# Shaping a minibinder for a GCN5-related N-acetyltransferase

A surface that mixes charged and nonpolar groups poses a chemical problem: a binder must cover the greasy parts without stranding polar groups away from water. This site on a GCN5-related N-acetyltransferase from Actinomycetes presented such a mixture, with arginines and aspartates beside aromatic and aliphatic side chains. Every structure and binding verdict here came from computation, and none from experiment.

Target sequence: MTREEVYTRYRQLVDDELPRRAREGRWVVTADHCFGRILLDHAVGGRWYDVLDRRRSPASAQLDDDQLAAAVALAERVLAEGDPLLRELDAQSLAWRGQPPKRSPPGRPAR

Starting 74-residue minibinder: MDLFEEMLEIMRKYRNDPEEMEKKLKELMKRHGVDLPRQASPLDDMMDALYLGKGYSVEEAIEEFKEEFEEIAQ

Modelled complex:
């Protein structure tokens, strides 16, 4: 796949498919910005804004080809495995920020 | 002027300067006596919403997080 095709897939996953599936399944997070946080944090291996520049929107466009491919692959795994994997990834993302994992019930629903 | 009107003014003014926006919003919370939690902070979540990828407008971000800010402002 070209980078453009991979990035289009990334946007579809983050903006639509993951939030929709998460709402249907009542997963630990359901909002697109939560999926963005989780995927970017894991793509860079820490808080994404320590590596990517918030002043250059969008942050996701700053991933290199390998990081972007890894983010898409991870998002596809979340679609396949569901809430158990998502909880693990969310907990790690929050841990990089010095925050405890979220508890039940799930995070804020998407609008 | 209420908290959310002041937040909106700051966010509009500093939309293209996220470091200054974050600083001004923290100062605003302190002036209003709002203690931001170190964990699950709605400010951290709102900043992510504004800058990750698609990017919310400042109006969308305020509306998305309004209830959480109301809860901690009590």
């Amino acid at each position: 796949m070209t980078r453009e095709e991979v990035y289009t897939r990334y946007r579809q996953l983050v903006d639509d498919e993951l939030p929709r599936r998460a709402r249907e399944g009542r997963w630990v997070v359901t909002a697109d910005h939560c999926f963005g946080r989780i995927l970017l944090d894991h793509a860079v291996g820490g808080r994404w804004y320590d590596v990517l520049d918030r002043r250059r929107s969008p942050a996701s466009a700053q991933l290199d080809d390998d990081q972007l491919a890894a983010a898409v692959a991870l998002a596809e795994r979340v679609l396949a495995e569901g809430d158990p994997l998502l909880r693990e990834l969310d907990a790690q993302s929050l841990a990089w920020r010095g925050q405890p994992p979220k508890r039940s019930p799930p995070g804020r629903p998407a609008r | 002027m209420d908290l959310f009107e002041e937040m909106l003014e700051i966010m509009r003014k500093y939309r293209n300067d996220p470091e200054e926006m974050e600083k001004k919003l923290k100062e605003l919370m302190k002036r209003h006596g709002v203690d931001l939690p170190r964990q699950a902070s709605p400010l951290d979540d709102m900043m992510d919403a504004l800058y990750l990828g698609k990017g919310y407008s400042v109006e969308e971000a305020i509306e998305e997080f309004k209830e959480e800010f109301e809860e901690i402002a009590q």

Each candidate was compared with its parent, the best design up to that point.

## The central helix and adjoining loop

The first candidate carried L52V. In the binder's loop, L52 lay against target H33, G36, R37, L40 and W48, and its backbone hydrogen-bonded to that of target A59 and S60. The mutation was predicted to weaken binding. The candidate could not be placed reliably; perhaps the shorter, beta-branched valine filled the space poorly.

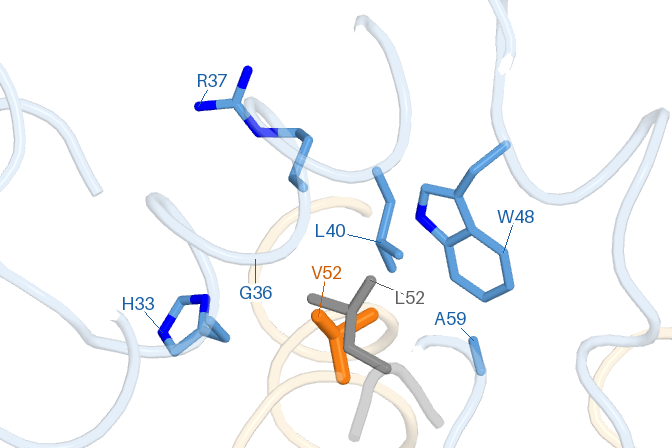
L52V beside target H33, L40 and W48, with the old side chain gray, the new one orange and target residues blue. Throughout, dashed lines are the polar contacts of just the one model drawn; only those that persist from model to model count as bonds in the text.

D48L replaced an aspartate in binder helix 3 that hydrogen-bonded to target W48 and formed a salt bridge with target R97. It scored far below the parent, with no dependable binding geometry. Leucine is similar in size but can make neither interaction, a likely reason for the drop.

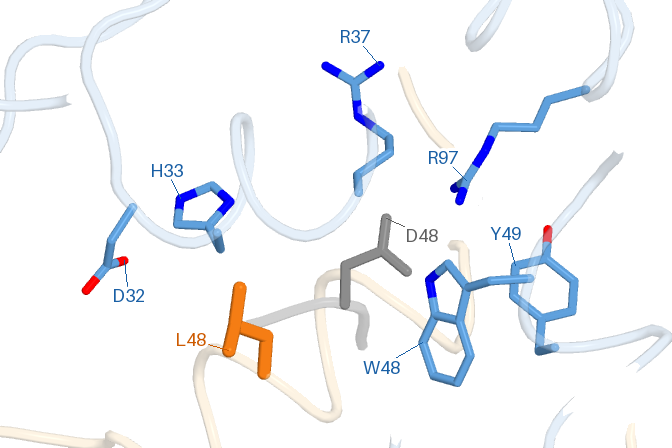
D48L overlaid on the parent's pose, near target R37, W48 and R97.

Y56K changed a loop tyrosine that rested against target D32 and H33 and hydrogen-bonded to the aspartate. The mutation was predicted to be tolerated, scoring about level with the parent, which was retained. Lysine found no lasting partner, suggesting that the tyrosine's contacts were dispensable in this background.

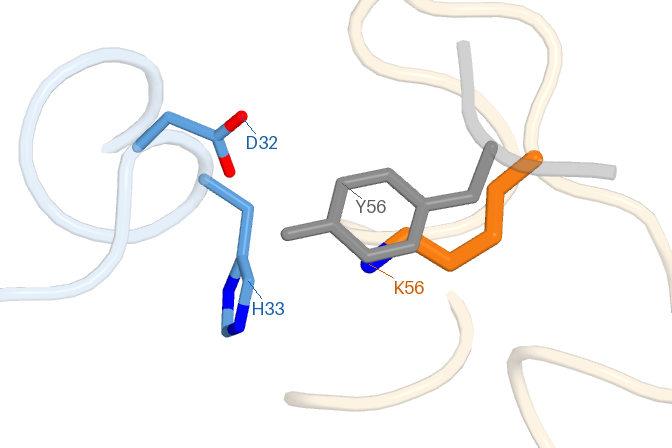
Y56K beside target D32 and H33.

## The margins of the interface

E19K reversed a charge in binder helix 2, where the glutamate only grazed target R54 and R55. Binding was predicted to weaken. No reliable arrangement emerged, but charges act at a distance, and lysine may have been repelled by those arginines.

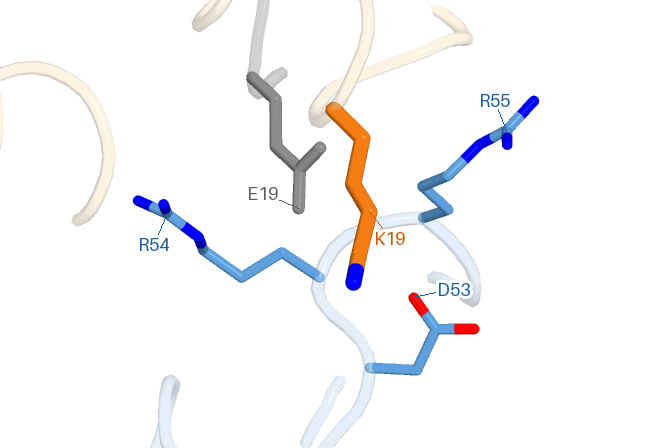
E19K near target D53, R54 and R55.

M47Y put an aromatic ring in place of a helix 3 methionine that had only marginal contact with target R54. This candidate scored below the parent. Its placement was uncertain, leaving no contacts to explain why.

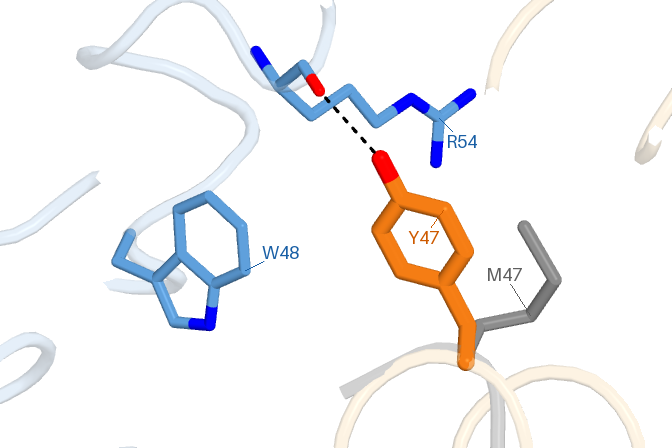
M47Y near target W48 and R54.

The next candidate combined M47Y, A49S and K54Y. Binder M47 had skimmed target R54, binder A49 had rested on target H33, and the binder's loop residue K54 had brushed target R11 and D15. The combination was predicted to be damaging and gave no trustworthy pose. Since M47Y had already scored lower alone, this revealed little about the other two mutations.

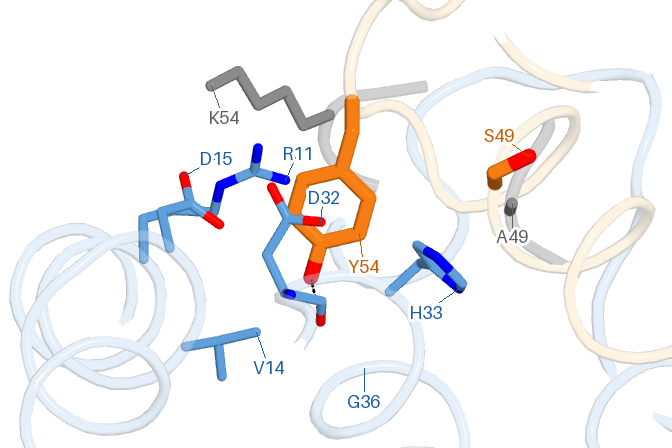
K54Y and A49S near target R11, D15 and H33.

G53Y added a large side chain at a loop glycine in faint contact with target R11, P58, A59 and S60. It was predicted to weaken binding, and the pose was unresolved. Glycine permits backbone angles that other residues resist, so tyrosine may have strained or crowded the loop.

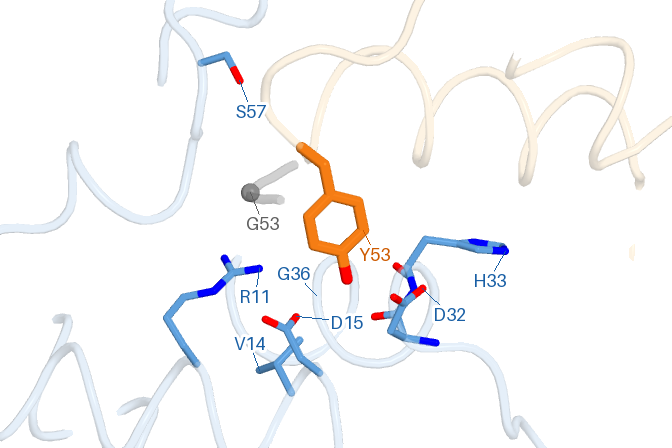
G53Y near target R11, V14, D15 and S57.

## Around the target's tryptophan

L52Y enlarged the leucine nestled among target H33, G36, R37, L40 and W48. The candidate scored far below the parent and had no convincing placement. Together with the valine result, this suggested a space suited to leucine's shape, with little room for a rigid, hydroxyl-tipped ring.

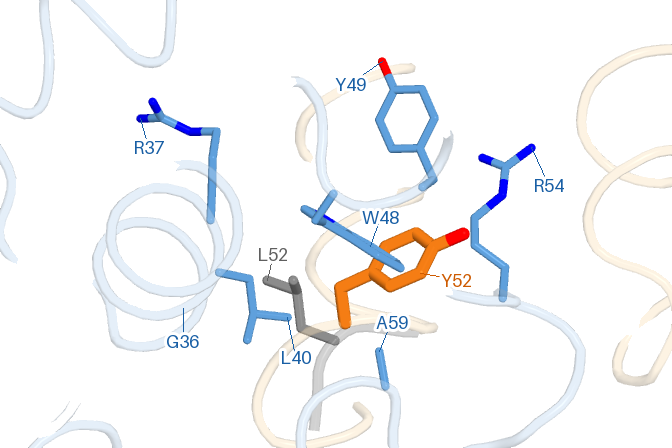
L52Y superposed on the parent's pose, among target G36, R37, L40 and W48.

D48F substituted an aromatic ring for the carboxylate that engaged target W48 and R97. It was predicted to be severely damaging, and no dependable complex emerged. Rings can stack against tryptophan or arginine, but both nonpolar replacements here pointed to a need for aspartate's polar interactions.

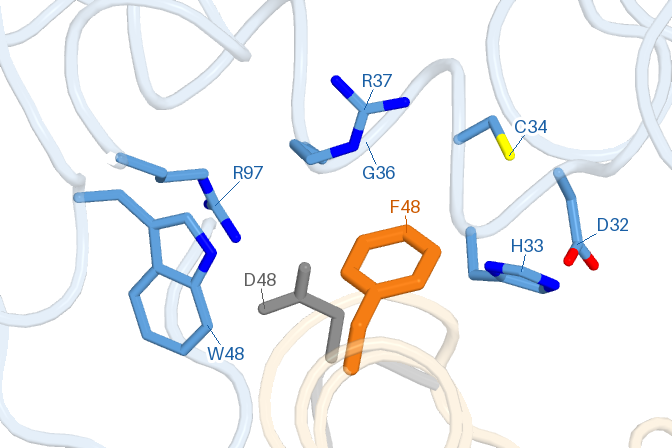
D48F overlaid on the parent's pose, near target H33, W48 and R97.

## The binder's fourth helix

E67R reversed the charge of a helix 4 glutamate that had no persistent contact with the target. The mutation was predicted to strengthen binding greatly, and this candidate became the parent.

The arginine had no regular target partner either, but contacts shifted elsewhere. Binder S41 gained a hydrogen bond to target Q99, while binder D44 gained one to target Y49 and came against target R97. Binder Q39 left target Q99 and P100, and binder F65 left target H33. The binder may have settled differently, although the contacts did not show how the mutation caused this.

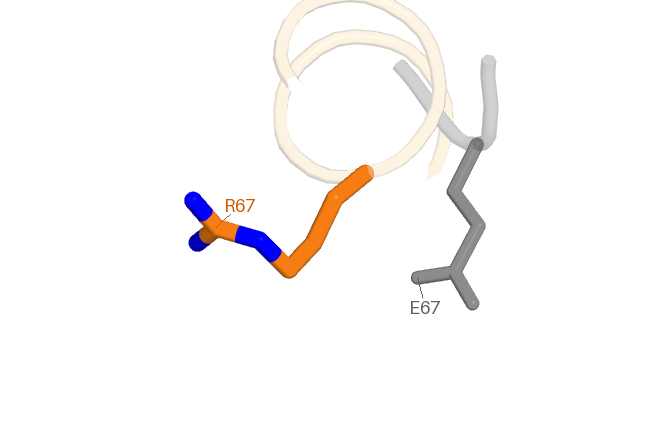
E67R, with no target residue near enough to be drawn.

## The loop facing target D32 and H33

Y56N shortened the residue that hydrogen-bonded to target D32 and leaned on target H33. The candidate scored below its parent. Asparagine held no stable contact; binder D48 gained contact with target R37, but binder D44 and K54 lost theirs with target R97 and D32, respectively. Lysine at position 56 had also shed the tyrosine's contacts yet was tolerated, so the cost may have depended on asparagine itself or on the changed parent.

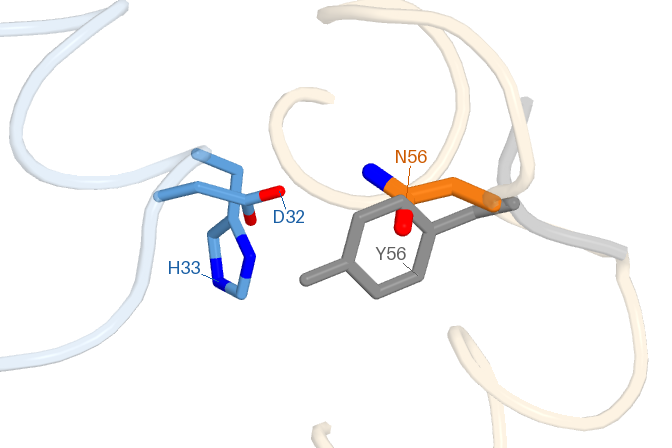
Y56N beside target D32 and H33.

K54R altered a binder lysine that now formed a salt bridge with target D15, touched target D32 and H33, and sat near the like charge of target R11. Binding was predicted to weaken sharply. Arginine made only a backbone hydrogen bond with target D32, and the contacts of binder S41 and D44 with target Q99, Y49 and R97 disappeared. Its broader charged group probably fitted poorly, showing how a conservative mutation can have wide effects.

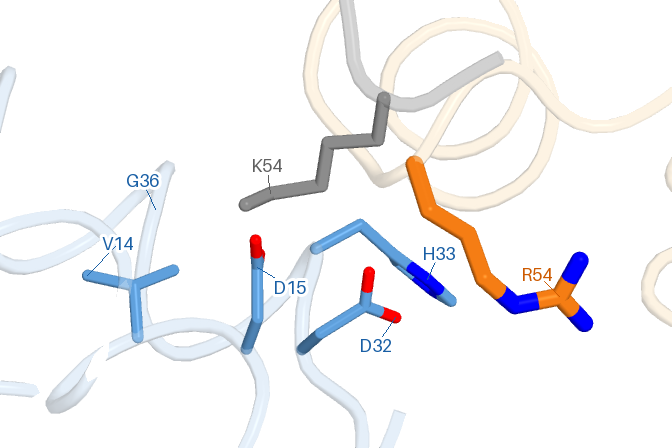
K54R near target D15, D32 and H33.

D48F, L52R and Y56K were then tried together. Binder D48 had bonded to target W48 and R97, and binder Y56 had engaged target D32 and H33. Binder L52 had touched target H33, G36, L40 and W48, with a backbone hydrogen bond to target A59. This candidate scored far below the parent and could not be positioned with confidence. D48F, very damaging in the starting design, might have sufficed, but the effects could not be separated.

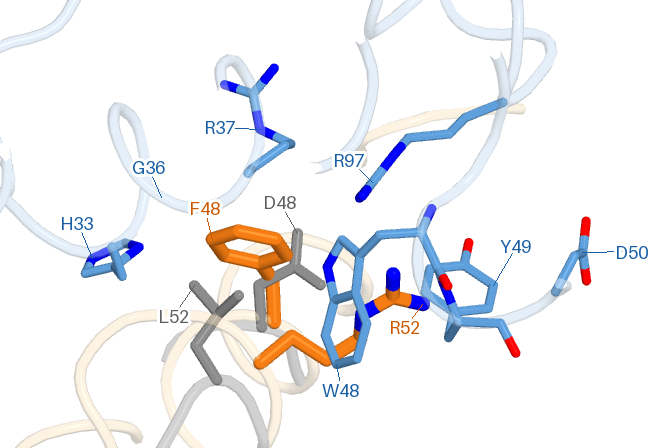
L52R and D48F superposed on the parent's pose, near target R37, W48 and R97.

K54F exchanged the lysine beside target R11, D15, D32 and H33 for an uncharged ring. It was predicted to be advantageous and was carried forward with E67R. Phenylalanine lay across target V14, D32, H33 and G36, although binder D44 and L52 lost their packing against target R97 and L40, respectively. Covering nonpolar surface and relieving repulsion from target R11 plausibly outweighed the lost salt bridge.

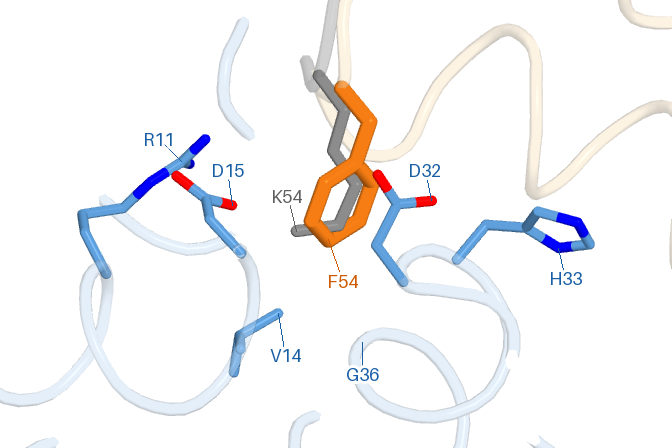
K54F among target R11, V14, D32, H33 and G36.

## The helical flanks and the loop between them

S41Q, Y51F and E68D came as a set. In binder helix 3, S41 had hydrogen-bonded to target Q99, while binder Y51 had lain against target W48 and R54. In helix 4, binder E68 had formed a salt bridge with target K102. The candidate scored above the parent and replaced it.

Binder Q41 reached target L94 and Q99, binder F51 kept contact with target R54, and binder D68 had no consistent partner. Binder E19 also gained a salt bridge with target R54. Glutamine's longer reach may have helped, but no mutation could be credited individually.

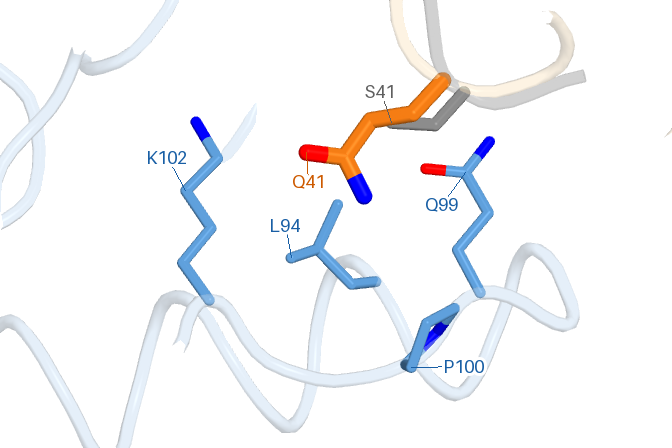
S41Q near target L94, Q99, P100 and K102.

Another candidate combined A49S, F54Y and Y56N. All three original residues touched target H33; binder F54 also covered target V14, D32 and G36, and binder Y56 hydrogen-bonded to target D32. The set was predicted to be damaging. Serine and tyrosine kept their predecessors' contacts, with tyrosine adding target R11, but asparagine hardly reached the target and binder L52 lost contact with target R37. The decline was consistent with Y56N alone, leaving the effects of the added hydroxyls unresolved.

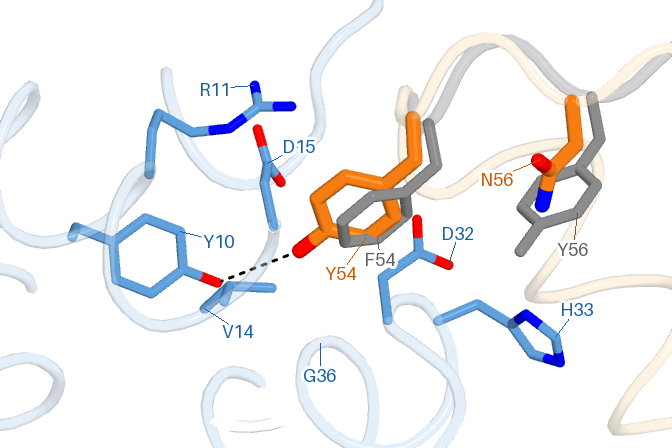
F54Y and Y56N near target R11, V14, D32 and H33.

L52R introduced a charge where leucine met target H33, G36, R37 and W48 and made its backbone hydrogen bond to target A59. It was predicted to weaken binding greatly, and no credible pose was found. Arginine was probably too long and polar for this space, and target R37 may have repelled it.

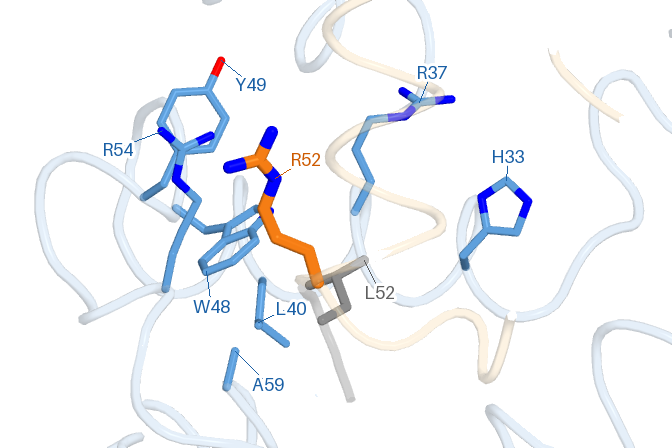
L52R overlaid on the parent's pose, near target H33, R37, L40 and W48.

## The whole interface

The best design carried S41Q, Y51F, K54F, E67R and E68D. It scored far above the starting design, and its interface was predicted with confidence.

Final sequence: MDLFEEMLEIMRKYRNDPEEMEKKLKELMKRHGVDLPRQAQPLDDMMDALFLGFGYSVEEAIEEFKRDFEEIAQ

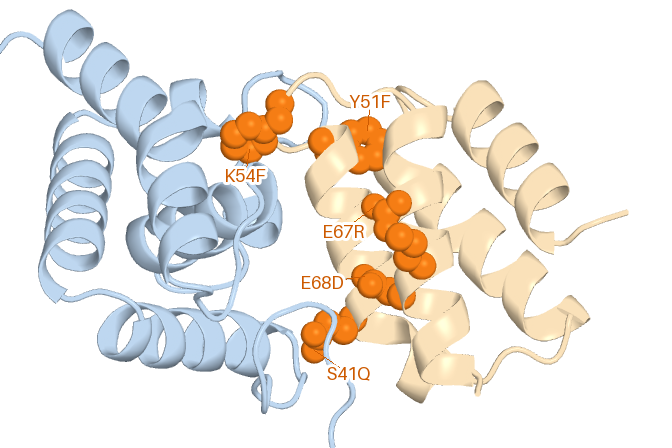
The final complex, with the target pale blue, the binder pale orange and side chains that differ from the start as orange spheres.

The predictions favored a binder built around aspartate at position 48, paired with target W48 and R97, and leucine at 52, fitted among target H33, G36, R37 and W48. Beside these, they preferred phenylalanine at binder position 54 to either positive residue. Tyrosine at 56 suited target D32 and H33, although lysine was tolerated in the starting design.

Around this center, the favored model met arginines with acids. Binder D17, E19 and E22 formed salt bridges with the target's R54 and R55 pair, and binder D44 engaged target R97 and Y49. Binder Q41, F51 and D68 were supported only as a group, and the large benefit of binder R67 appeared to be indirect.

In the binder, the predictions argued against nonpolar replacements at 48, smaller, aromatic or positive replacements at 52, arginine at 54, asparagine at 56, tyrosine at 47 or 53, and lysine at 19 facing the target's arginines.